Mutational analysis of a nanobody against an HPt domain-containing protein

The starting design was a 125-residue nanobody (VHH) that could not be placed with confidence on its target, an HPt domain-containing protein from an Alphaproteobacteria bacterium. All structures and outcomes described here were predicted by computation, and none was measured.

Target sequence: MGYDVDVIDLDMLKQVQTLLKERWPELVDGYLESATTYIDNIKNGLVDGDAHVVSSNAHPLKSSSSGIGIVSVGEIAGAIEDGAKGAIENGADMSHLDDLVLLLDDAFQRAVPRLRATVGECASV

Starting binder sequence: QVQLVETGGGLVQAGGSLRLSCAASGRGFSIYVMAWFRQAPGTEREFVALILNFGFAIYADSVKGRFVISRDNDKNMAYLQMNSLKSEDTAIYYCGALRLSSEGNVLPSGKIAYWGQGTQVTVSS

This is the structural model for those sequences.
């Protein structure tokens, strides 16, 4: 796996933050809640062998993460989505996605404190 | 360049519902943040809701829990479902769009680049 787990596009993140102004904490909270849910559903889908659940949760995680500049989560989620689509289309084995989910979880846990730090004086808790 | 046209406004009794639509023409709808603002006579234009290009939505406190913003990037549409309407929701509602850019910070962040002509919503007692 050639994925870097610690990449955030700070220019894009700042642009979204500037757009949202006082609403930025609401976006951060919503993203973290949704991303946590998507990751949990991906893990459960892999345990169940359900490629449709994996794909349908990896897609919005990829889109939301990339859209605010959380690059590592977005790229790893994209790789997971691609693997699940291969299983749907061709019956491809999904066992390699277990390692990608470990990288996904690592990338997400690294992004959480960096993203919370952008919320200003309230982010340290 | 994007042109925006709002439809769906009208007269509705308090407690009722209305669904506004915003049709976009032009290139690149999927890269814009879409937003709804409203303006009552004698007031400044007030933020109602926005939705990022990947589906995260933010609401003004006055409408949270009653209004739902959504978008359909395939149809170049944004929507505002307004439920439990109150007389204070009476206003001209405007659809707005602004572009995020990952290439730098030269674009005016946080400013709406395009506005529709507006649609009147009137909530009667």
């Amino acid at each position: 796996m050639g994925y870097d787990v610690d990449v955030i596009d700070l220019d894009m993140l700042k642009q979204v933050q500037t757009l949202l102004k006082e609403r930025w904490p609401e976006l951060v909270d919503g993203y973290l809640e949704s991303a946590t849910t998507y990751i949990d559903n991906i893990k459960n889908g892999l345990v169940d062998g359900d490629a449709h659940v994996v794909s349908s949760n990896a897609h919005p995680l990829k889109s939301s993460s990339s859209g605010i500049g959380i690059v590592s989560v977005g790229e790893i989620a994209g790789a997971i989505e691609d693997g699940a689509k291969g299983a749907i289309e061709n019956g491809a084995d999904m066992s390699h996605l277990d390692d990608l989910v470990l990288l996904l979880d690592d990338a997400f846990q690294r992004a959480v404190p960096r993203l919370r730090a952008t919320v200003g004086e309230c982010a340290s808790v | 360049q994007v042109q925006l046209v709002e439809t769906g406004g009208g007269l509705v009794q308090a407690g009722g519902s209305l669904r506004l639509s915003c049709a976009a023409s032009g290139r690149g709808f999927s890269i814009y943040v879409m937003a709804w603002f409203r303006q009552a006579p004698g007031t400044e234009r007030e933020f109602v809701a926005l939705i990022l290009n990947f589906g995260f939505a933010i609401y003004a406190d006055s409408v949270k829990g009653r209004f739902v913003i959504s978008r359909d990037n395939d149809k170049n549409m944004a929507y505002l479902q307004m439920n439990s309407l109150k007389s204070e929701d009476t206003a001209i509602y405007y659809c707005g769009a602004l572009r995020l850019s990952s290439e730098g910070n030269v674009l005016p962040s946080g400013k709406i680049a395009y506005w529709g002509q507006g649609t009147q919503v009137t909530v009667s007692s």

Residues were numbered sequentially along each chain, not by an antibody scheme.

Variant 1. The first mutations evaluated were valine 106 to alanine and proline 108 to aspartate, and the resulting binder was predicted to be far tighter than the starting design. A defined pose appeared, in which Ala106, in the binder's CDR3 loop, lay against target Leu19 and formed a backbone-to-backbone hydrogen bond with it. Binder Asp108 had no consistent partner. A smaller side chain may have let the backbones approach, or removing proline may have freed the loop, but the effects were not separated. This variant became the running best.

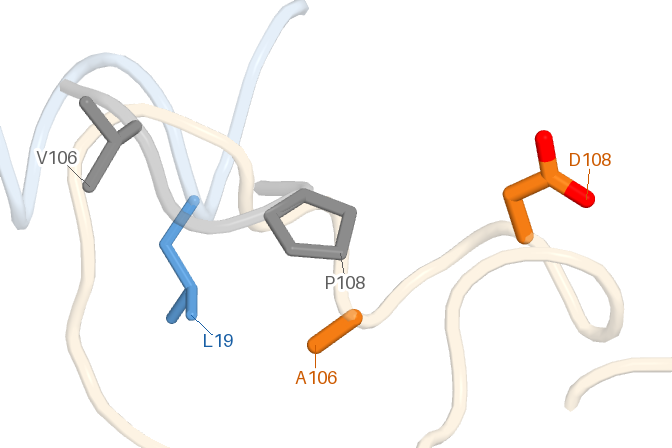
Valine 106 to alanine and proline 108 to aspartate with target Leu19, the old binder laid onto the new pose (old side chains gray, new ones orange, target residues blue). These views use one predicted model apiece and draw its polar contacts as dashes; the discussion ignores those that don't recur across predictions.

Variant 2. With isoleucine 58 to leucine present, the binder's predicted hold on the target stayed about the same. Either side chain at this CDR2 position rested against target Leu20, Arg23 and Glu26, consistent with their equal size and similar hydrophobicity. Binder Phe56 lost its contact with target Gly30 at no evident cost. The mutation was not adopted.

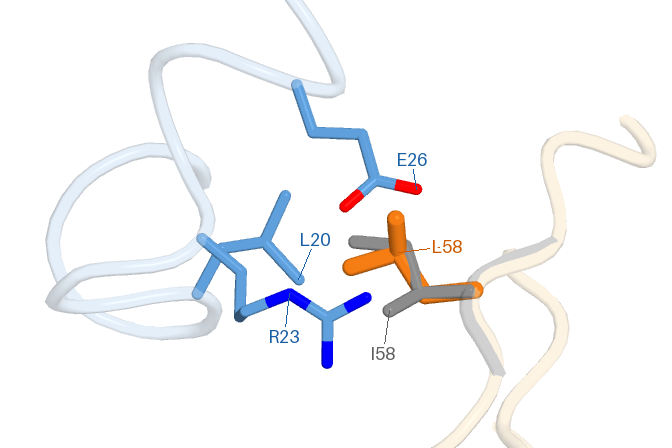
Isoleucine 58 to leucine with target Leu20, Arg23 and Glu26.

Variant 3. In the leucine 50 to serine variant, predicted recognition of the target was far poorer. Leu50 in CDR2 had made a hydrophobic contact with target Leu20, and with serine the binder could no longer be placed reliably. A small polar side chain probably could not cover that nonpolar surface. Leucine was retained.

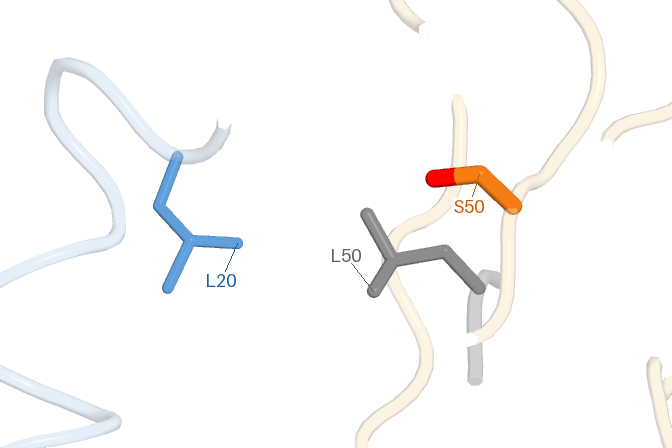
Leucine 50 to serine with target Leu20.

Variant 4. Modelled binding, given leucine 107 to serine, dropped sharply. Leu107 in CDR3 had leaned on target Arg23. Serine hydrogen-bonded to that arginine instead, while binder Ala106 lost its packing against target Leu19. The polar bond apparently did not make up for the lost nonpolar contact, and the running best stood.

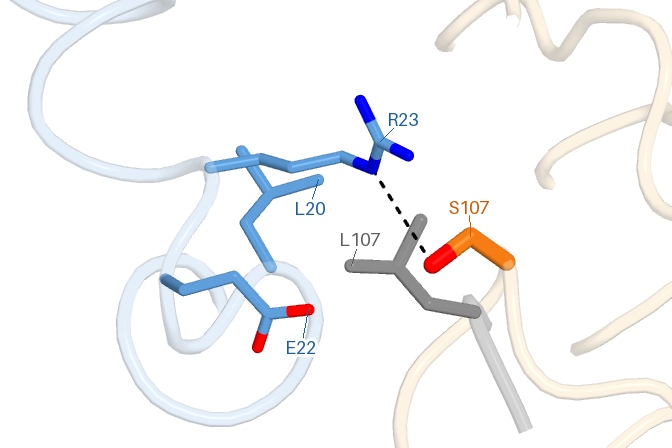
Leucine 107 to serine with target Leu20, Glu22 and Arg23.

Variant 5. As a result of leucine 100 to tryptophan and leucine 107 to lysine, much predicted affinity was lost. In CDR3, Leu100 had covered target Val16 and Leu19, and Leu107 had met target Arg23. No reliable pose remained. Tryptophan may have crowded the helix, or lysine may have been repelled by the arginine. Neither was kept.

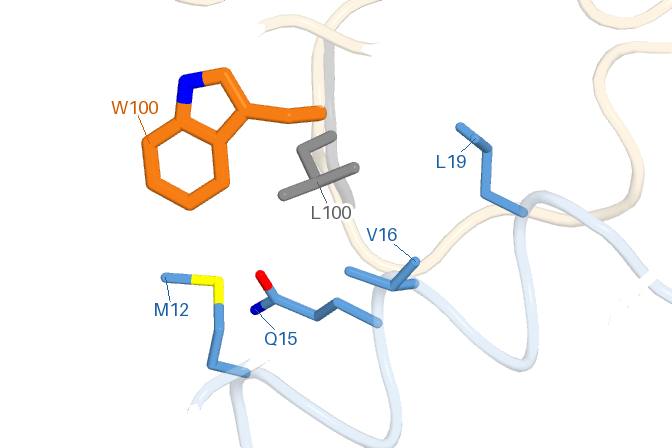
Leucine 100 to tryptophan, laid onto the earlier pose, with target Met12, Gln15, Val16 and Leu19.

Variant 6. The mutation evaluated was phenylalanine 54 to leucine, and the resulting binder was predicted to be far looser than the running best. Phe54 in CDR2 had lain across target Ser63, Ser64, Gly67 and Ile68, whereas leucine left the binder's placement uncertain. The small serine and glycine residues probably offered a shallow helical surface better suited to a flat ring than to a branched chain. Phenylalanine stayed.

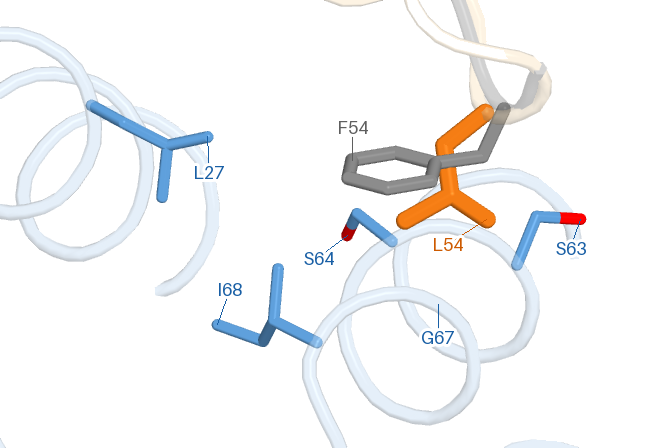
Phenylalanine 54 to leucine, laid onto the earlier pose, with target Ser63, Ser64, Gly67 and Ile68.

Variant 7. With phenylalanine 54 to proline, isoleucine 58 to valine and arginine 99 to glutamine present, the predicted hold loosened greatly. The mutations removed the ring from the surface around target Gly67, shortened the side chain facing target Leu20, Arg23 and Glu26, and replaced a CDR3 arginine that had only grazed target Leu19. No clear pose emerged. Loss of the ring was a plausible cause, given variant 6, but was not isolated here. All three were discarded.

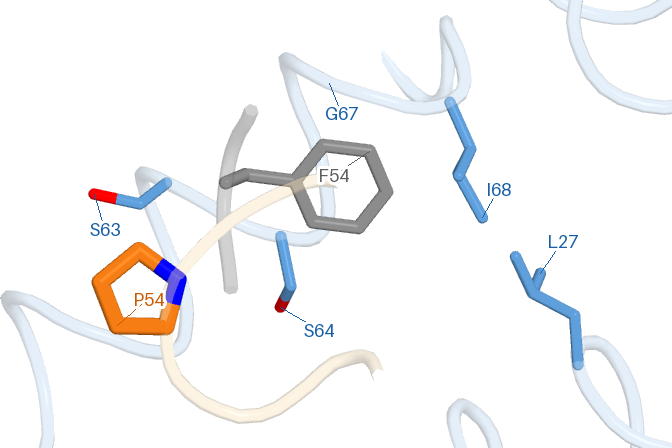
Phenylalanine 54 to proline, laid onto the earlier pose, with target Ser63, Ser64, Gly67 and Ile68.

Variant 8. In the variant combining isoleucine 58 to leucine, asparagine 105 to serine and serine 109 to alanine, predicted recognition was better. In CDR3, Asn105 had rested on target Lys21. Ser105 kept that contact, and also met target Leu19 and hydrogen-bonded to its backbone. Binder position 109 had no lasting contact before or after, and Leu58 behaved as in variant 2. The short polar serine was therefore the likeliest contributor, although it was not tested alone. This variant became the running best.

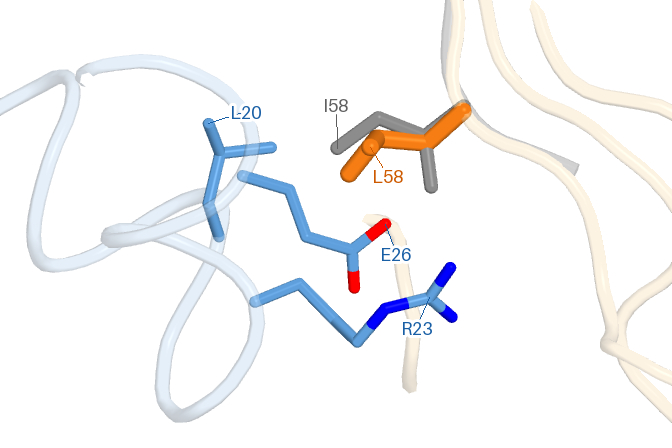
Isoleucine 58 to leucine with target Leu20, Arg23 and Glu26.

Variant 9. Computed binding, given serine 102 to asparagine, glutamate 103 to threonine and leucine 107 to tryptophan, dropped steeply. Binder positions 102 and 103 gave up faint contacts around target Thr18. Trp107 touched target Leu20 and Arg23 and hydrogen-bonded to Glu22, and binder Phe56 regained target Gly30. However, binder Val33 and Leu50 came away from target Leu19 and Leu20, respectively, and the hydrogen bond from binder Ser105 disappeared. The large indole may have made its contacts at the expense of these. The running best was unchanged.

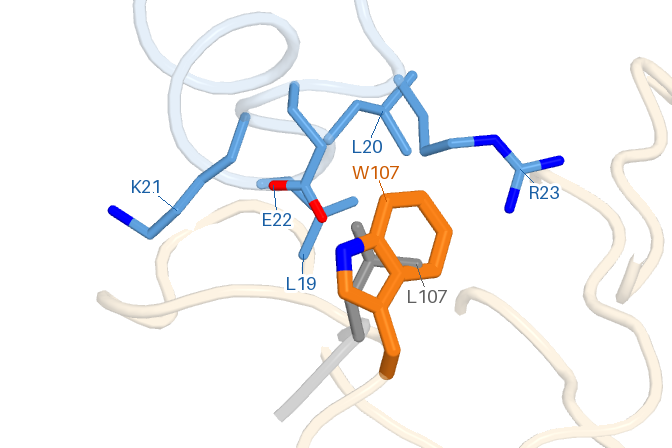
Leucine 107 to tryptophan with target Leu19 through Arg23.

Variant 10. As a result of leucine 58 to lysine and leucine 100 to glutamine, predicted affinity was greatly reduced. Binder Leu58 had contacted target Leu20, Arg23 and Glu26, and binder Leu100 had contacted target Val16 and Leu19. The variant had no dependable pose. Charged or polar replacements probably suited these partly hydrophobic surfaces poorly, though neither could be singled out. Both leucines stayed.

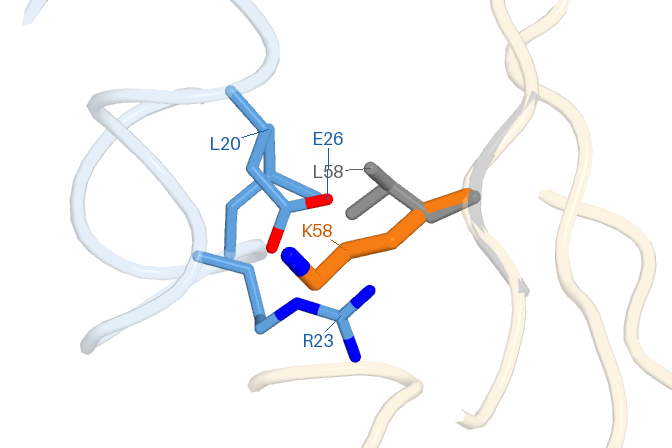
Leucine 58 to lysine, laid onto the earlier pose, with target Leu20, Arg23 and Glu26.

Variant 11. Leucine 58 to phenylalanine and serine 105 to arginine were evaluated together, and the resulting binder was predicted to be far looser. Its placement became uncertain, leaving no clear counterpart to the packing of binder Leu58 or the bond from binder Ser105 to target Leu19. Either larger side chain may have caused crowding, and arginine would also have brought positive charge near target Lys21. The pair was dropped.

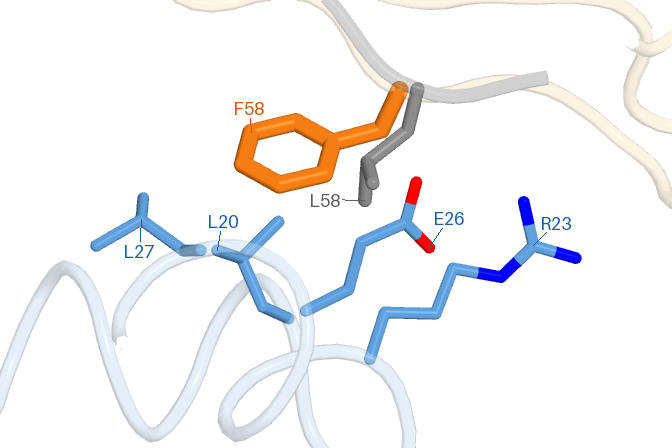
Leucine 58 to phenylalanine with target Leu20, Arg23, Glu26 and Leu27.

Variant 12. With phenylalanine 56 to methionine and tyrosine 59 to tryptophan present, the predicted hold loosened. In CDR2, Phe56 had covered target Glu26 and Leu27, whereas Met56 reached Leu27, Tyr31 and Ser64. Position 59 kept its backbone hydrogen bond to target Arg23. Binder Leu52 gained packing against target Leu27, but binder Leu58 and Leu100 lost theirs against target Arg23 and Leu19, respectively. The redistributed packing appeared less favorable, and neither mutation was carried forward.

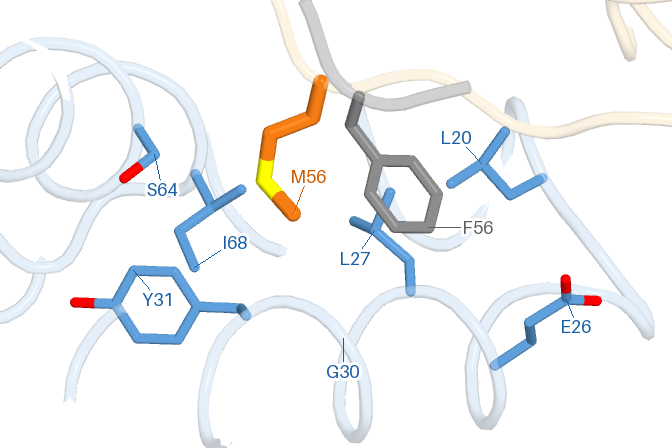
Phenylalanine 56 to methionine with target Glu26, Leu27, Tyr31 and Ser64.

Variant 13. In the glycine 104 to glutamate and alanine 106 to serine variant, predicted recognition was far poorer. Binder Gly104 had brushed target Thr18 and Leu19, and binder Ala106 had packed and bonded against Leu19. Neither replacement kept a stable contact. Binder Ser105 lost its hydrogen bond and its contact with target Lys21, and binder Leu107 left target Arg23, although the backbone of binder Ser101 gained a bond to target Gln15. This stretch of CDR3 may have needed glycine's flexibility, alanine's nonpolar methyl group, or both. The running best stood.

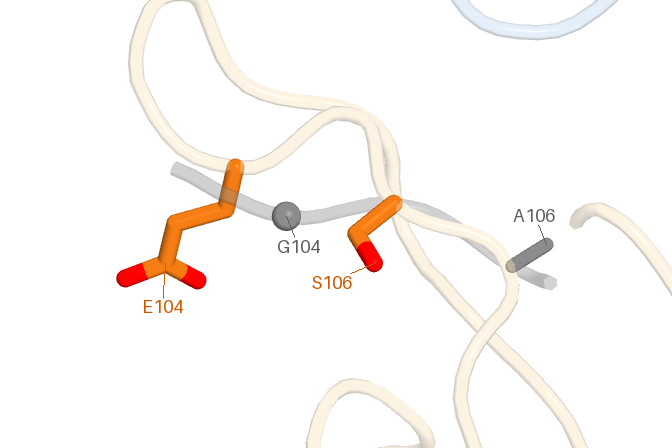
Glycine 104 to glutamate and alanine 106 to serine, the old binder laid onto the new pose.

Variant 14. Predicted binding, given serine 105 to tyrosine, dropped sharply. Binder Ser105 had fitted against target Leu19 and Lys21 and bonded to the Leu19 backbone, but tyrosine found no steady partner. Binder Leu98 replaced Leu100 against target Leu19. The ring was probably too large to put its hydroxyl where serine's had been. Serine was retained.

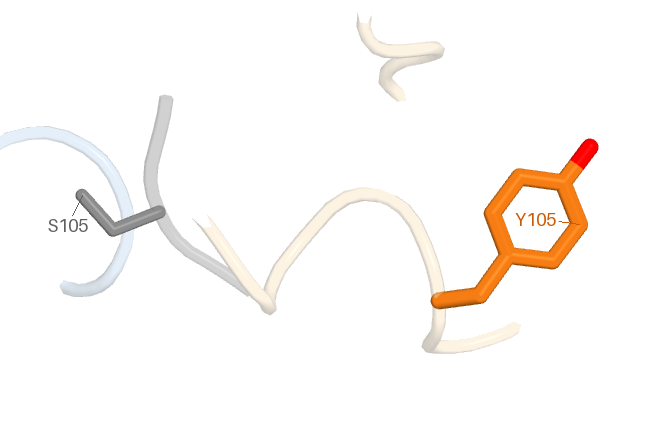
Serine 105 to tyrosine, the old binder laid onto the new pose.

Variant 15. As a result of lysine 111 to aspartate, predicted affinity was gained. Neither residue at this CDR3 position engaged the target consistently, so the effect appeared indirect. Binder Asp108 formed a salt bridge with target Lys21, while binder Leu100 lost its packing against target Val16 and Leu19. Reversing a nearby positive charge may have freed Asp108 to pair with the target lysine. This variant became the running best.

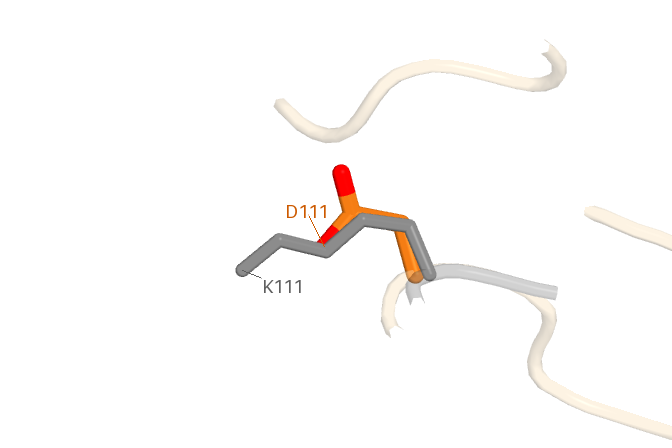
Lysine 111 to aspartate, with no target residue close enough to be drawn.

Variant 16. The mutations evaluated were leucine 52 to alanine and leucine 58 to valine, and the resulting binder was predicted to be far looser. In CDR2, Leu52 had only skimmed target Val16, Leu19 and Leu27, while Leu58 had pressed against target Arg23 and Glu26. Shortening both left no well-defined pose, perhaps because too little nonpolar bulk remained to fill the interface. Neither mutation was kept.

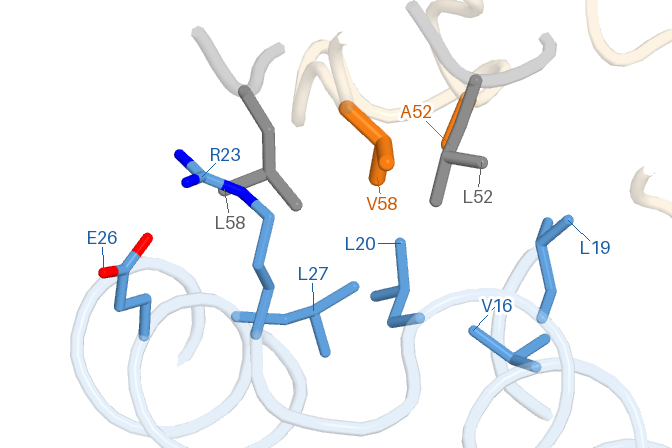
Leucine 52 to alanine and leucine 58 to valine with target Val16, Leu19, Arg23, Glu26 and Leu27.

Variant 17. With leucine 58 to asparagine present, the predicted hold loosened greatly. The pose shifted, and binder Asn58 left target Arg23 and Glu26 to touch Leu20 and hydrogen-bond to the Leu19 and Leu20 backbone. Binder Leu50 slid from target Leu20 to Leu19, binder Phe56 and Ala57 engaged target Arg23, and binder Tyr59 and Ser105 lost their hydrogen bonds. The amide's need for polar partners may have drawn the interface out of register. Leucine stayed.

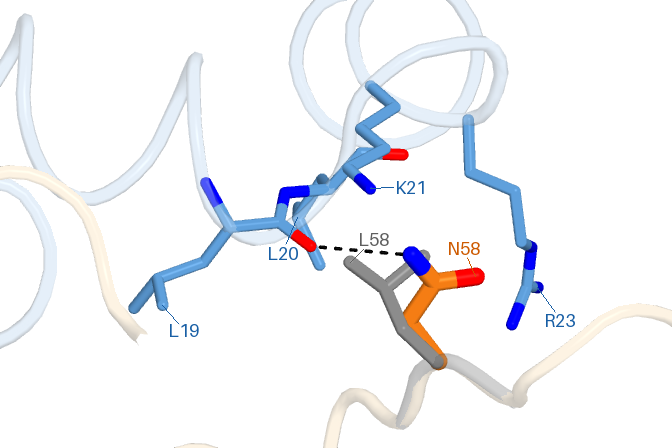
Leucine 58 to asparagine with target Leu19, Leu20, Lys21 and Arg23, the old binder laid onto the new pose.

Variant 18. In the phenylalanine 54 to methionine variant, predicted recognition was poorer. Binder Met54 still met target Ser63 and Ser64 but no longer covered Gly67 and Ile68. Unlike leucine, flexible methionine preserved a pose, yet it apparently replaced only part of the ring's broad face. Phenylalanine was retained.

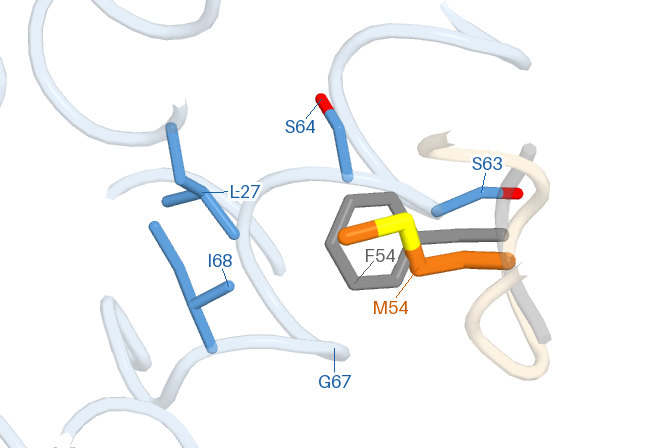
Phenylalanine 54 to methionine with target Ser63, Ser64, Gly67 and Ile68.

The best design overall was variant 15, which had a confidently modelled interface and was predicted to bind far better than the start. It carried isoleucine 58 to leucine, asparagine 105 to serine, valine 106 to alanine, proline 108 to aspartate, serine 109 to alanine and lysine 111 to aspartate.

Final binder sequence: QVQLVETGGGLVQAGGSLRLSCAASGRGFSIYVMAWFRQAPGTEREFVALILNFGFALYADSVKGRFVISRDNDKNMAYLQMNSLKSEDTAIYYCGALRLSSEGSALDAGDIAYWGQGTQVTVSS

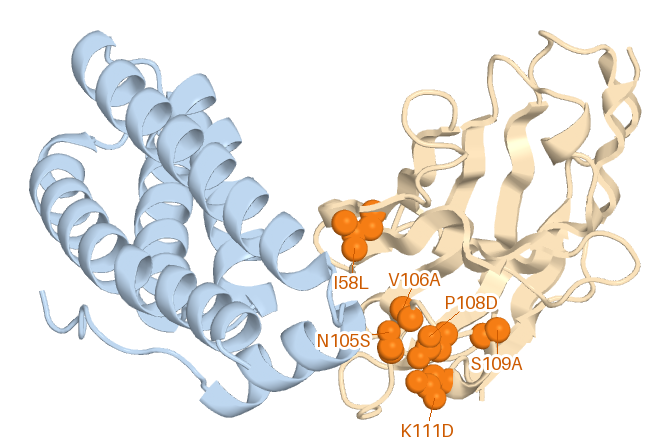
The final complex, with the target pale blue, the binder pale orange and side chains that differ from the start as orange spheres.

The predictions favored a binder that enclosed target Leu19 through Arg23, where a short loop joined two helices. Small residues suited binder positions 105 and 106, where serine and alanine hydrogen-bonded to the target Leu19 backbone. Medium-sized hydrophobic side chains surrounded them, with binder Val33 on target Leu19, Leu50 on Leu20, Leu107 on Leu20 and Arg23, and leucine or isoleucine 58 on Arg23 and Glu26. The backbone of binder Tyr59 also bonded to target Arg23.

The predictions further favored phenylalanine at binder position 54, over target Ser63, Ser64, Gly67 and Ile68, and less certainly at 56, over target Glu26 and Leu27. Aspartates at binder positions 108 and 111 went with a salt bridge from the former to target Lys21. Single mutations argued against small polar residues at binder positions 50, 58 and 107, nonaromatic replacements at 54, and a bulky ring at 105. New hydrogen bonds were not favored when they came at the cost of the established packing around target Leu19 and Leu20.